# Designing a minibinder for the strand edge of VirB9

The binder covers a strand of its target running from R38 to V43, the loop leading into it, and a neighboring patch around R134, Y136 and Y137. The target is VirB9, a P-type conjugative transfer protein from Rickettsiales.

Target sequence: MKYYHKITLCLLALILPNLVSAEELHNPSQQGLKVDSRIKTFVYDESDIYKIVVHKGFQTSIELGSNEEVETISLGAPYAWTITPVGRRIFIKPHEENIHTNMSIITNKRSYQFEVLAKKPSNKIDDRLAYVVRFYYPSNNNNDQ

The starting design has 87 residues. Its fourth strand pairs with the target's backbone at T41 and V43, and its first and third helices lean on target Y136.

Starting sequence: MSFYTALYNAFAKQMREEQDGYEFPEPSDDVESAFLRLDEDGEPVDEVSVEEFLANPDETVAFVITTDGDQYNIIGTAAELLKAVDQ

In silico complex, binder last:
Amino acid sequence: MKYYHKITLCLLALILPNLVSAEELHNPSQQGLKVDSRIKTFVYDESDIYKIVVHKGFQTSIELGSNEEVETISLGAPYAWTITPVGRRIFIKPHEENIHTNMSIITNKRSYQFEVLAKKPSNKIDDRLAYVVRFYYPSNNNNDQ
Amino acid sequence: MSFYTALYNAFAKQMREEQDGYEFPEPSDDVESAFLRLDEDGEPVDEVSVEEFLANPDETVAFVITTDGDQYNIIGTAAELLKAVDQ
């Protein structure tokens, strides 16, 4: 009988039948779950369009994958933006607010499609500001990319 | 290991390998996570249960991870997030 209960530590974390809910690792009784993320990580998929919010006068960094080199950046309303590619990073800064446009980034490895909203910063820190945009690249068992 | 912990570990593994100077703590009681629905601006707003998450593979959600004073926001569809666990 000595092996039946020693797996409770890890298995309890995976399956929580006593708790009736799979979400019990967070406190569901706390009100107003507030997300403060200045780092957004998107799961990469070539068919996806990534929505990002940037703020007038603030720089947002878009970080691409390892050994990625930017070949083309295409942006609607280009006059309203400063775009600076540096290696696998692209720094963008809007000069105007209330802009809604698209952006395409084509690299030696991938293409990226963005929907970009430029907004006015508030008088206080807006916890929806995105200063860093990153990507998680799902493993491809075939290693084709 | 919980479903949330399995997702955290999958993302943390790749991000540790690709992000210089960026450390992810091991899963512990101080690591909290949830799935959140996105509003029209792409910001996380309302919690989504695991059952609802699994039932809607094409819905885009945020997997939010809170660690020692840091918060990470991993955004994708349920199908995309589950690929991260598949090795």
């Amino acid at each position: 009988m000595k092996y039946y209960h020693k797996i409770t530590l890890c298995l309890l974390a995976l399956i929580l039948p006593n708790l009736v809910s799979a979400e019990e690792l967070h406190n569901p009784s706390q009100q107003g779950l507030k997300v403060d993320s200045r780092i957004k990580t998107f799961v990469y998929d070539e068919s996806d369009i990534y929505k990002i919010v940037v703020h007038k006068g603030f720089q947002t960094s878009i970080e691409l994958g390892s050994n990625e080199e930017v070949e083309t950046i295409s942006l609607g309303a280009p006059y309203a933006w400063t775009i600076t590619p540096v290696g696998r990073r692209i720094f963008i800064k809007p000069h105007e607010e209330n802009i809604h446009t698209n952006m395409s980034i084509i690299t030696n490895k991938r293409s990226y499609q963005f929907e970009v909203l430029a907004k006015k910063p508030s008088n206080k820190i807006d916890d929806r500001l995105a200063y860093v945009v990153r990507f998680y690249y799902p493993s491809n068992n075939n290693n084709d990319q | 290991m919980s479903f949330y912990t399995a997702l955290y570990n999958a993302f943390a593994k790749q991000m540790r390998e690709e992000q210089d100077g960026y450390e992810f703590p091991e899963p512990s009681d101080d690591v909290e996570s949830a799935f959140l629905r996105l509003d029209e601006d792409g910001e996380p707003v309302d919690e989504v249960s695991v059952e609802e998450f699994l039932a809607n593979p094409d819905e885009t959600v945020a997997f939010v991870i809170t660690t020692d004073g840091d918060q990470y926001n991993i955004i994708g569809t349920a199908a995309e997030l589950l690929k991260a666990v598949d090795q």

All structures and binding changes here are computed, not measured in the lab. Each variant is compared with the parent, the best design so far. Substitutions are always in the binder, and target residues are marked as such.

## 1. A10G

Can I order A10G without worrying about losing binding?

Prediction: Yes, binding should hold steady. This first-helix position only grazes target Y136 with or without its methyl group, so it seems to contribute little. The parent stays.

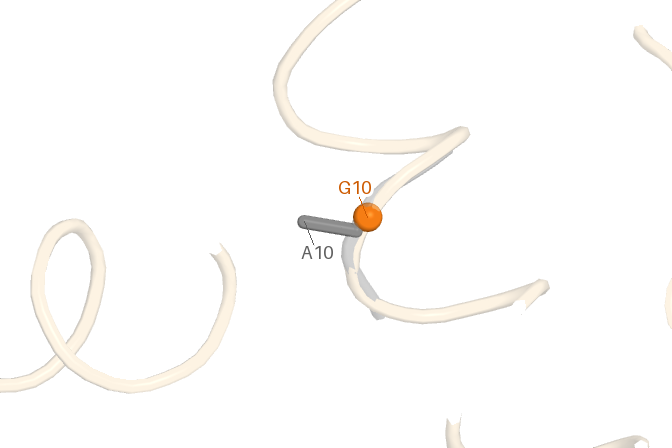
A10G, with the old side chain gray and the new orange; target residues are blue in close-ups, but none is near enough to draw here. Throughout, dashed lines are the polar contacts of just the one model drawn; a bond that most other predictions lack is treated as absent in the text.

## 2. E43R/Q71S/A84V

Is E43R/Q71S/A84V a gain or a loss for binding?

Prediction: Seemingly a wash. The binder takes a different pose. Loop residue 43 trades a salt bridge with target K40 for one with target E63, but lands near three target arginines. S71 hydrogen-bonds to target K40 and T41, while residue 84 leaves target Y136. Gains and losses may cancel, and the parent stays.

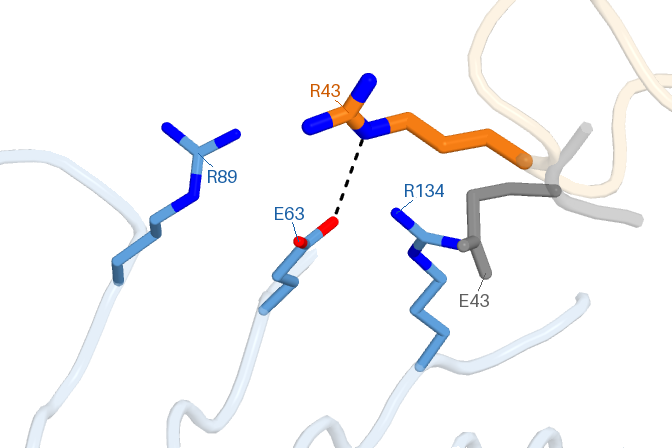
E43R with target E63, R89 and R134.

## 3. Q14H

What does Q14H do to binding?

Prediction: It enhances binding. Like glutamine, this first-helix histidine rests on target Y136 and hydrogen-bonds to the backbone of target Y137. It adds a bond to target S139, and binder Q19 gains backbone partners nearby. A flat, polar ring plausibly suits this mix of aromatic and polar groups. Q14H is carried forward.

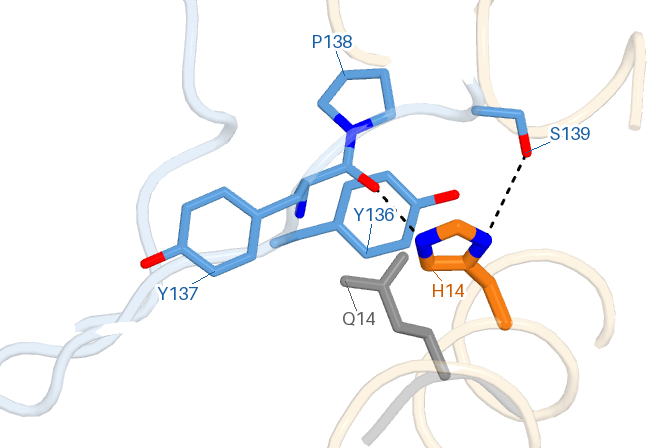
Q14H with target Y136, Y137, P138 and S139.

## 4. D20Y

Would D20Y help or hurt the interaction with the target?

Prediction: Hurt, badly. The loop aspartate sits at the margin of target S66 and R88, and tyrosine leaves no reliable pose. Added bulk or lost charge beside the arginine could be responsible.

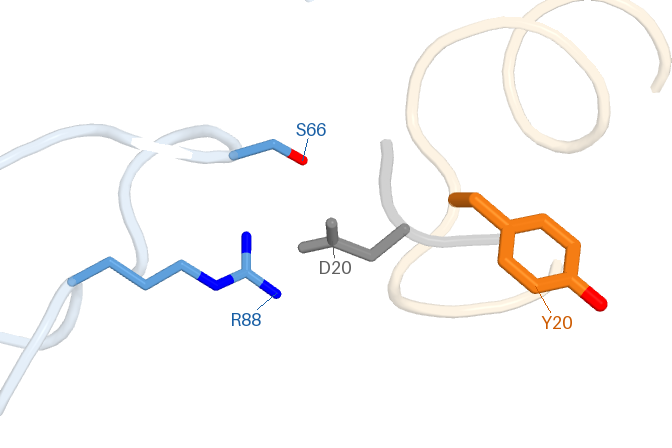
D20Y laid onto the parent's pose, with target S66 and R88.

## 5. E32D/Q71F

Up, down or flat: where does E32D/Q71F send binding?

Prediction: Down. Q71, on the fourth strand, hydrogen-bonds to the backbone of target K34 and D36. Phenylalanine still touches that loop but cannot make side-chain hydrogen bonds. That may be the cost, though residue 32 also loses its faint contact with target L33.

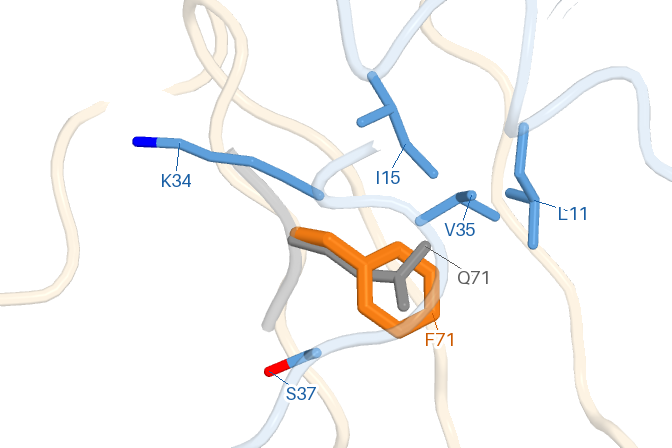
Q71F with target L11, I15, K34, V35 and S37.

## 6. A84I

Is A84I safe to order without losing binding?

Prediction: Yes, binding should improve. Both residues meet target Y136 from the third helix, but isoleucine offers the ring more nonpolar surface, probably making a snugger fit. Binder F11 also settles against target T41. A84I joins the parent.

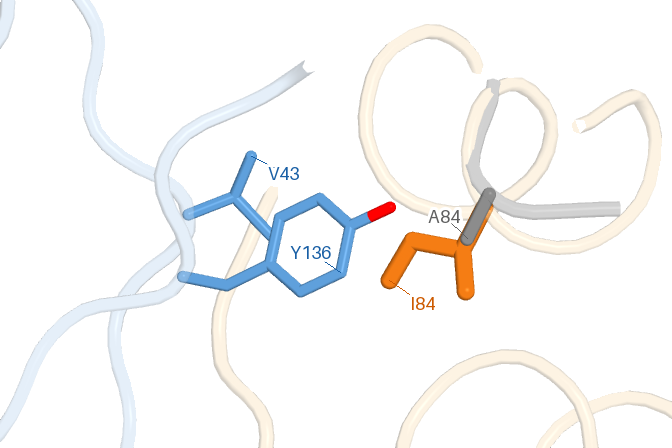
A84I with target V43 and Y136.

## 7. I84L

Would you call I84L a gain or a loss?

Prediction: Seemingly a large loss. No dependable pose remains to compare with isoleucine's contact on target Y136. Leucine is the same size but branches farther from the backbone, which suggests that shape matters here.

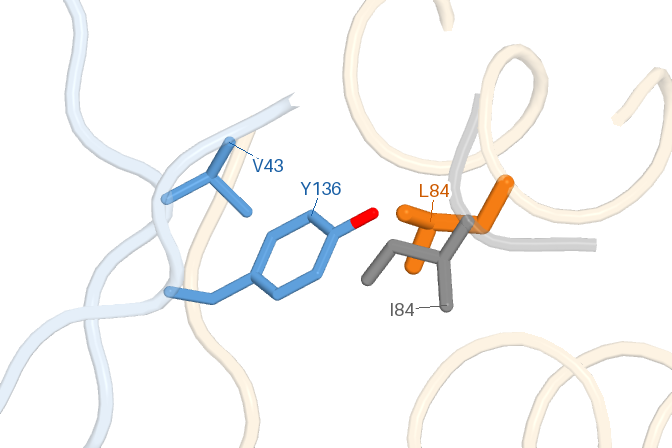
I84L with target V43 and Y136.

## 8. L54R/P57A/Y72R

How does L54R/P57A/Y72R change binding?

Prediction: It impairs binding. Positions 54 and 57 make no lasting target contact before or after. On the fourth strand, Y72 brushes target I39, whereas arginine puts a positive charge near target R134. Repulsion is plausible, but the three substitutions are not separated.

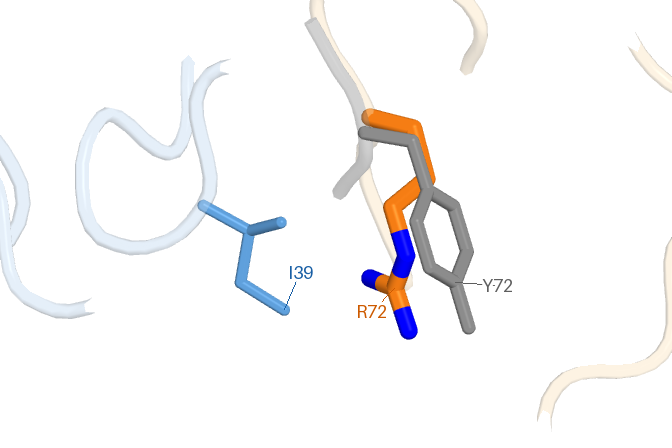
Y72R with target I39.

## 9. D20Y/D41F/Q71E

Does D20Y/D41F/Q71E help or hurt?

Prediction: It hurts severely, leaving no trustworthy pose. In this parent, D20 hydrogen-bonds to target S66 and forms a salt bridge with target R88. D41 lies against target L117, and Q71 bonds to the backbone of target K34 and D36. D20Y alone was similarly damaging earlier, so the other two may not be to blame.

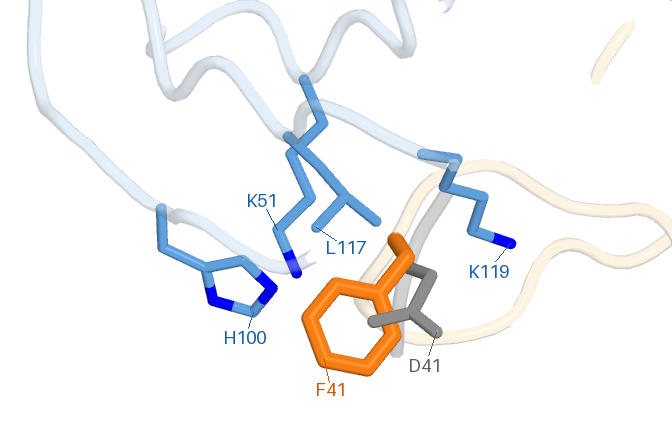
D41F laid onto the parent's pose, with target K51, H100, L117 and K119.

## 10. I74L

Does binding go up, down or stay flat with I74L?

Prediction: Up. Isoleucine on the fourth strand only skims target T41 and V43, while leucine sits firmly against the threonine. Its more distant branch point seems to reach this surface better. I74L is kept.

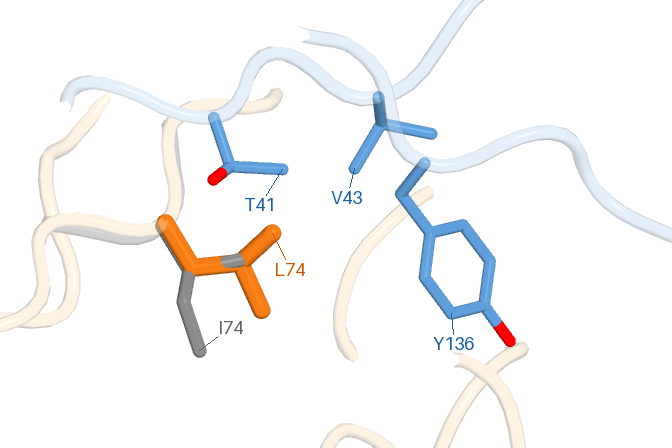
I74L with target T41, V43 and Y136.

## 11. D70V

Can I order D70V and expect to keep binding?

Prediction: No, binding likely drops sharply. D70, on the fourth strand, has no stable target contact, and valine just grazes target V70 and E71 in a different pose. The contacts do not explain so large a loss.

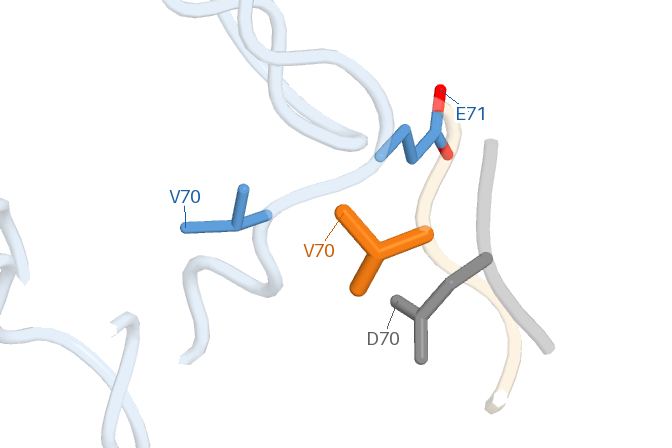
D70V with target V70 and E71.

## 12. G42Q/D70N/I75V

Is G42Q/D70N/I75V a gain or a loss?

Prediction: Seemingly a heavy loss. Locally, little looks amiss: Q42 gains contacts with target K40, K51 and V53, N70 bonds to target S37, and V75 preserves the strand pairing. Elsewhere, binder Q19 loses target Y137 and binder D20 loses its bond to target S66. The shifted pose may cost more than it gains, but no single substitution can be blamed.

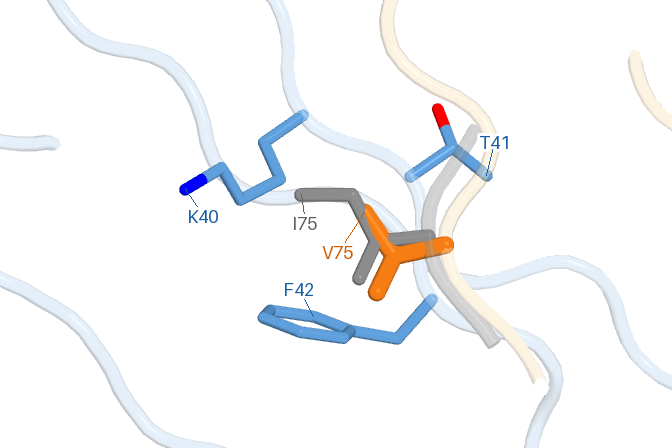
I75V with target K40, T41 and F42.

## 13. D41P

What does D41P do to binding?

Prediction: It greatly impairs binding. Proline keeps this loop's contact with target L117 but gives up the salt bridge to target K119. Binder F11 and M15 also slip off target Y136. Lost charge and a stiffer loop could both contribute.

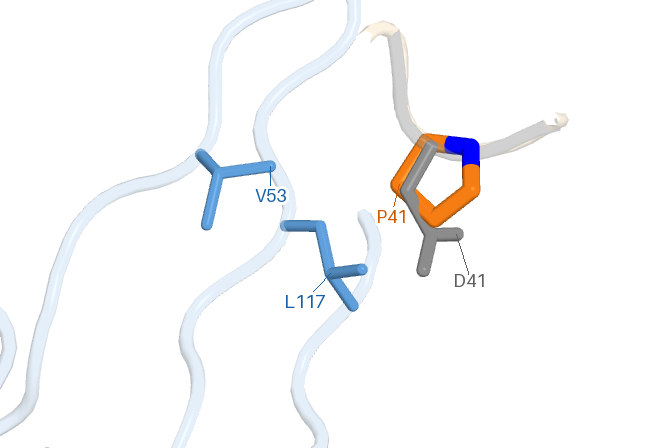
D41P with target V53 and L117.

## 14. G76W

Would G76W help or hurt the interaction?

Prediction: Hurt, by a lot. Glycine lies beside the paired stretch of the fourth strand, just touching target V43. Tryptophan yields no convincing pose, perhaps because its double ring has no room there.

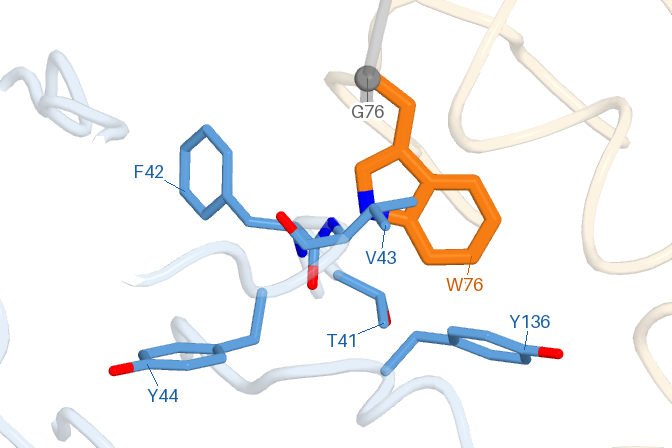
G76W laid onto the parent's pose, with target T41, F42, V43, Y44 and Y136.

## 15. I84F

Up, down or flat for binding with I84F?

Prediction: Far down. Phenylalanine keeps target Y136 and also reaches target V43, but binder H14 and Q19 lose their bonds to the backbone of target Y137. The ring may push the binder out of place. As with leucine, being hydrophobic seems insufficient.

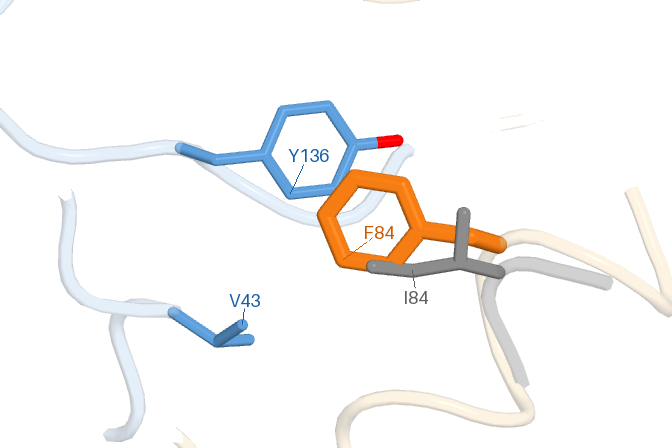
I84F with target V43 and Y136.

## 16. Q19Y/N73Q

Can I order Q19Y/N73Q without risking binding?

Prediction: Yes, binding should improve. Q19 bonds to the backbone of target F135 and Y137. Tyrosine bonds to that of target E63 and F135, and spreads against target L64, R88 and R134, whose arginine side chains can suit an aromatic ring. Residue 73 extends the strand pairing from target T41 to I39. Either substitution could matter, and both are carried forward.

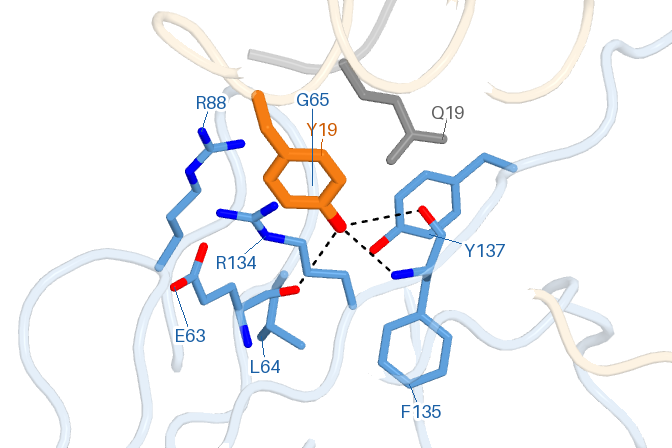
Q19Y with target E63, L64, G65, R88, R134, F135 and Y137.

## 17. Y19N/S33G

Does Y19N/S33G come out as a gain or a loss?

Prediction: Seemingly a major loss. Asparagine holds none of the tyrosine's contacts, and neighboring binder E18 loses its contacts with target G65 and S66. Position 33 has no persistent target contact either way. That points toward position 19, although glycine could also loosen the binder's first strand.

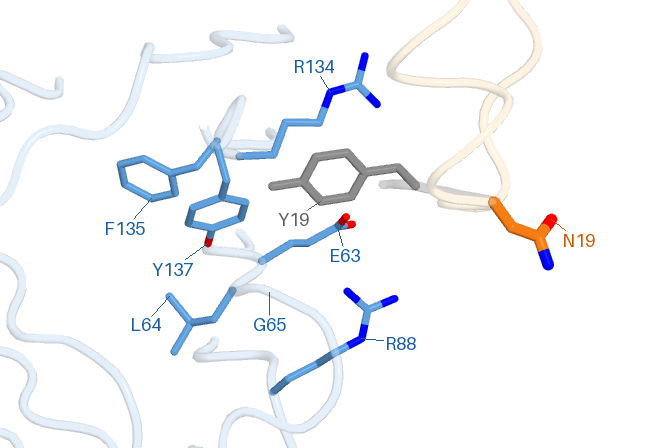
Y19N with target E63, L64, G65, R88, R134, F135 and Y137.

## 18. L36Y/I65V/E80Q

What effect does L36Y/I65V/E80Q have on binding?

Prediction: It enhances binding. E80, on the third helix, touches target V43 but sits near the like charges of target D45 and D48. Glutamine keeps the valine contact and hydrogen-bonds to that D48. Y36 and V65 make no regular target contact, so relieved repulsion is the likeliest explanation, though it is not tested alone. All three are kept.

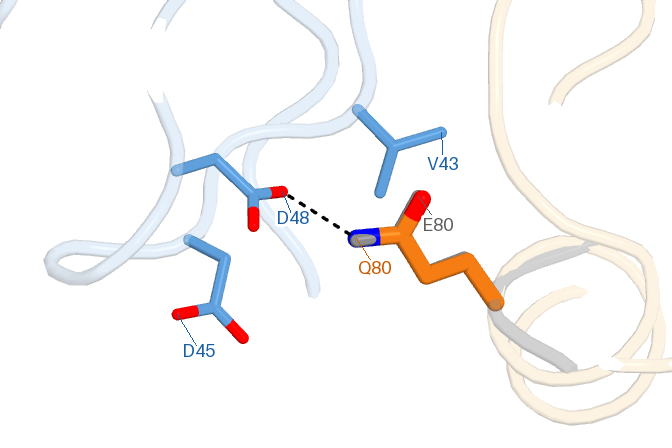
E80Q with target V43, D45 and D48.

## What this target wants

The best design is Q14H/Q19Y/L36Y/I65V/N73Q/I74L/E80Q/A84I. It is predicted to bind far better than the start, with a confidently modelled interface.

Final sequence: MSFYTALYNAFAKHMREEYDGYEFPEPSDDVESAFYRLDEDGEPVDEVSVEEFLANPDETVAFVVTTDGDQYQLIGTAAQLLKIVDQ

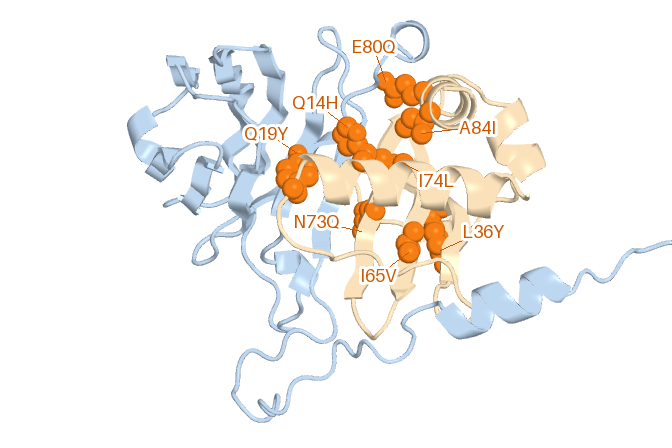
The final complex, with the target pale blue, the binder pale orange and the changed side chains as orange spheres.

The predictions favor a paired strand at the center, with binder residues 71, 73 and 75 bonding to the target's backbone from S37 to V43. Beside it, they favor carefully shaped aliphatic side chains: leucine at 74 against target T41, and isoleucine at 84 against target Y136.

Around that core, the preferred binder has histidine at 14 by target Y136 and Y137, and tyrosine at 19 against target R88 and R134. It keeps acidic residues at 41 and 43 for target K119, R38 and K40, and has neutral glutamine at 80 by target D48. The evidence for 19 and 80 comes from combined substitutions.

The predictions argue against tyrosine at 20, proline at 41, valine at 70, tryptophan at 76, and leucine or phenylalanine at 84. More tentatively, they discourage arginine at 72 and a short side chain at 19.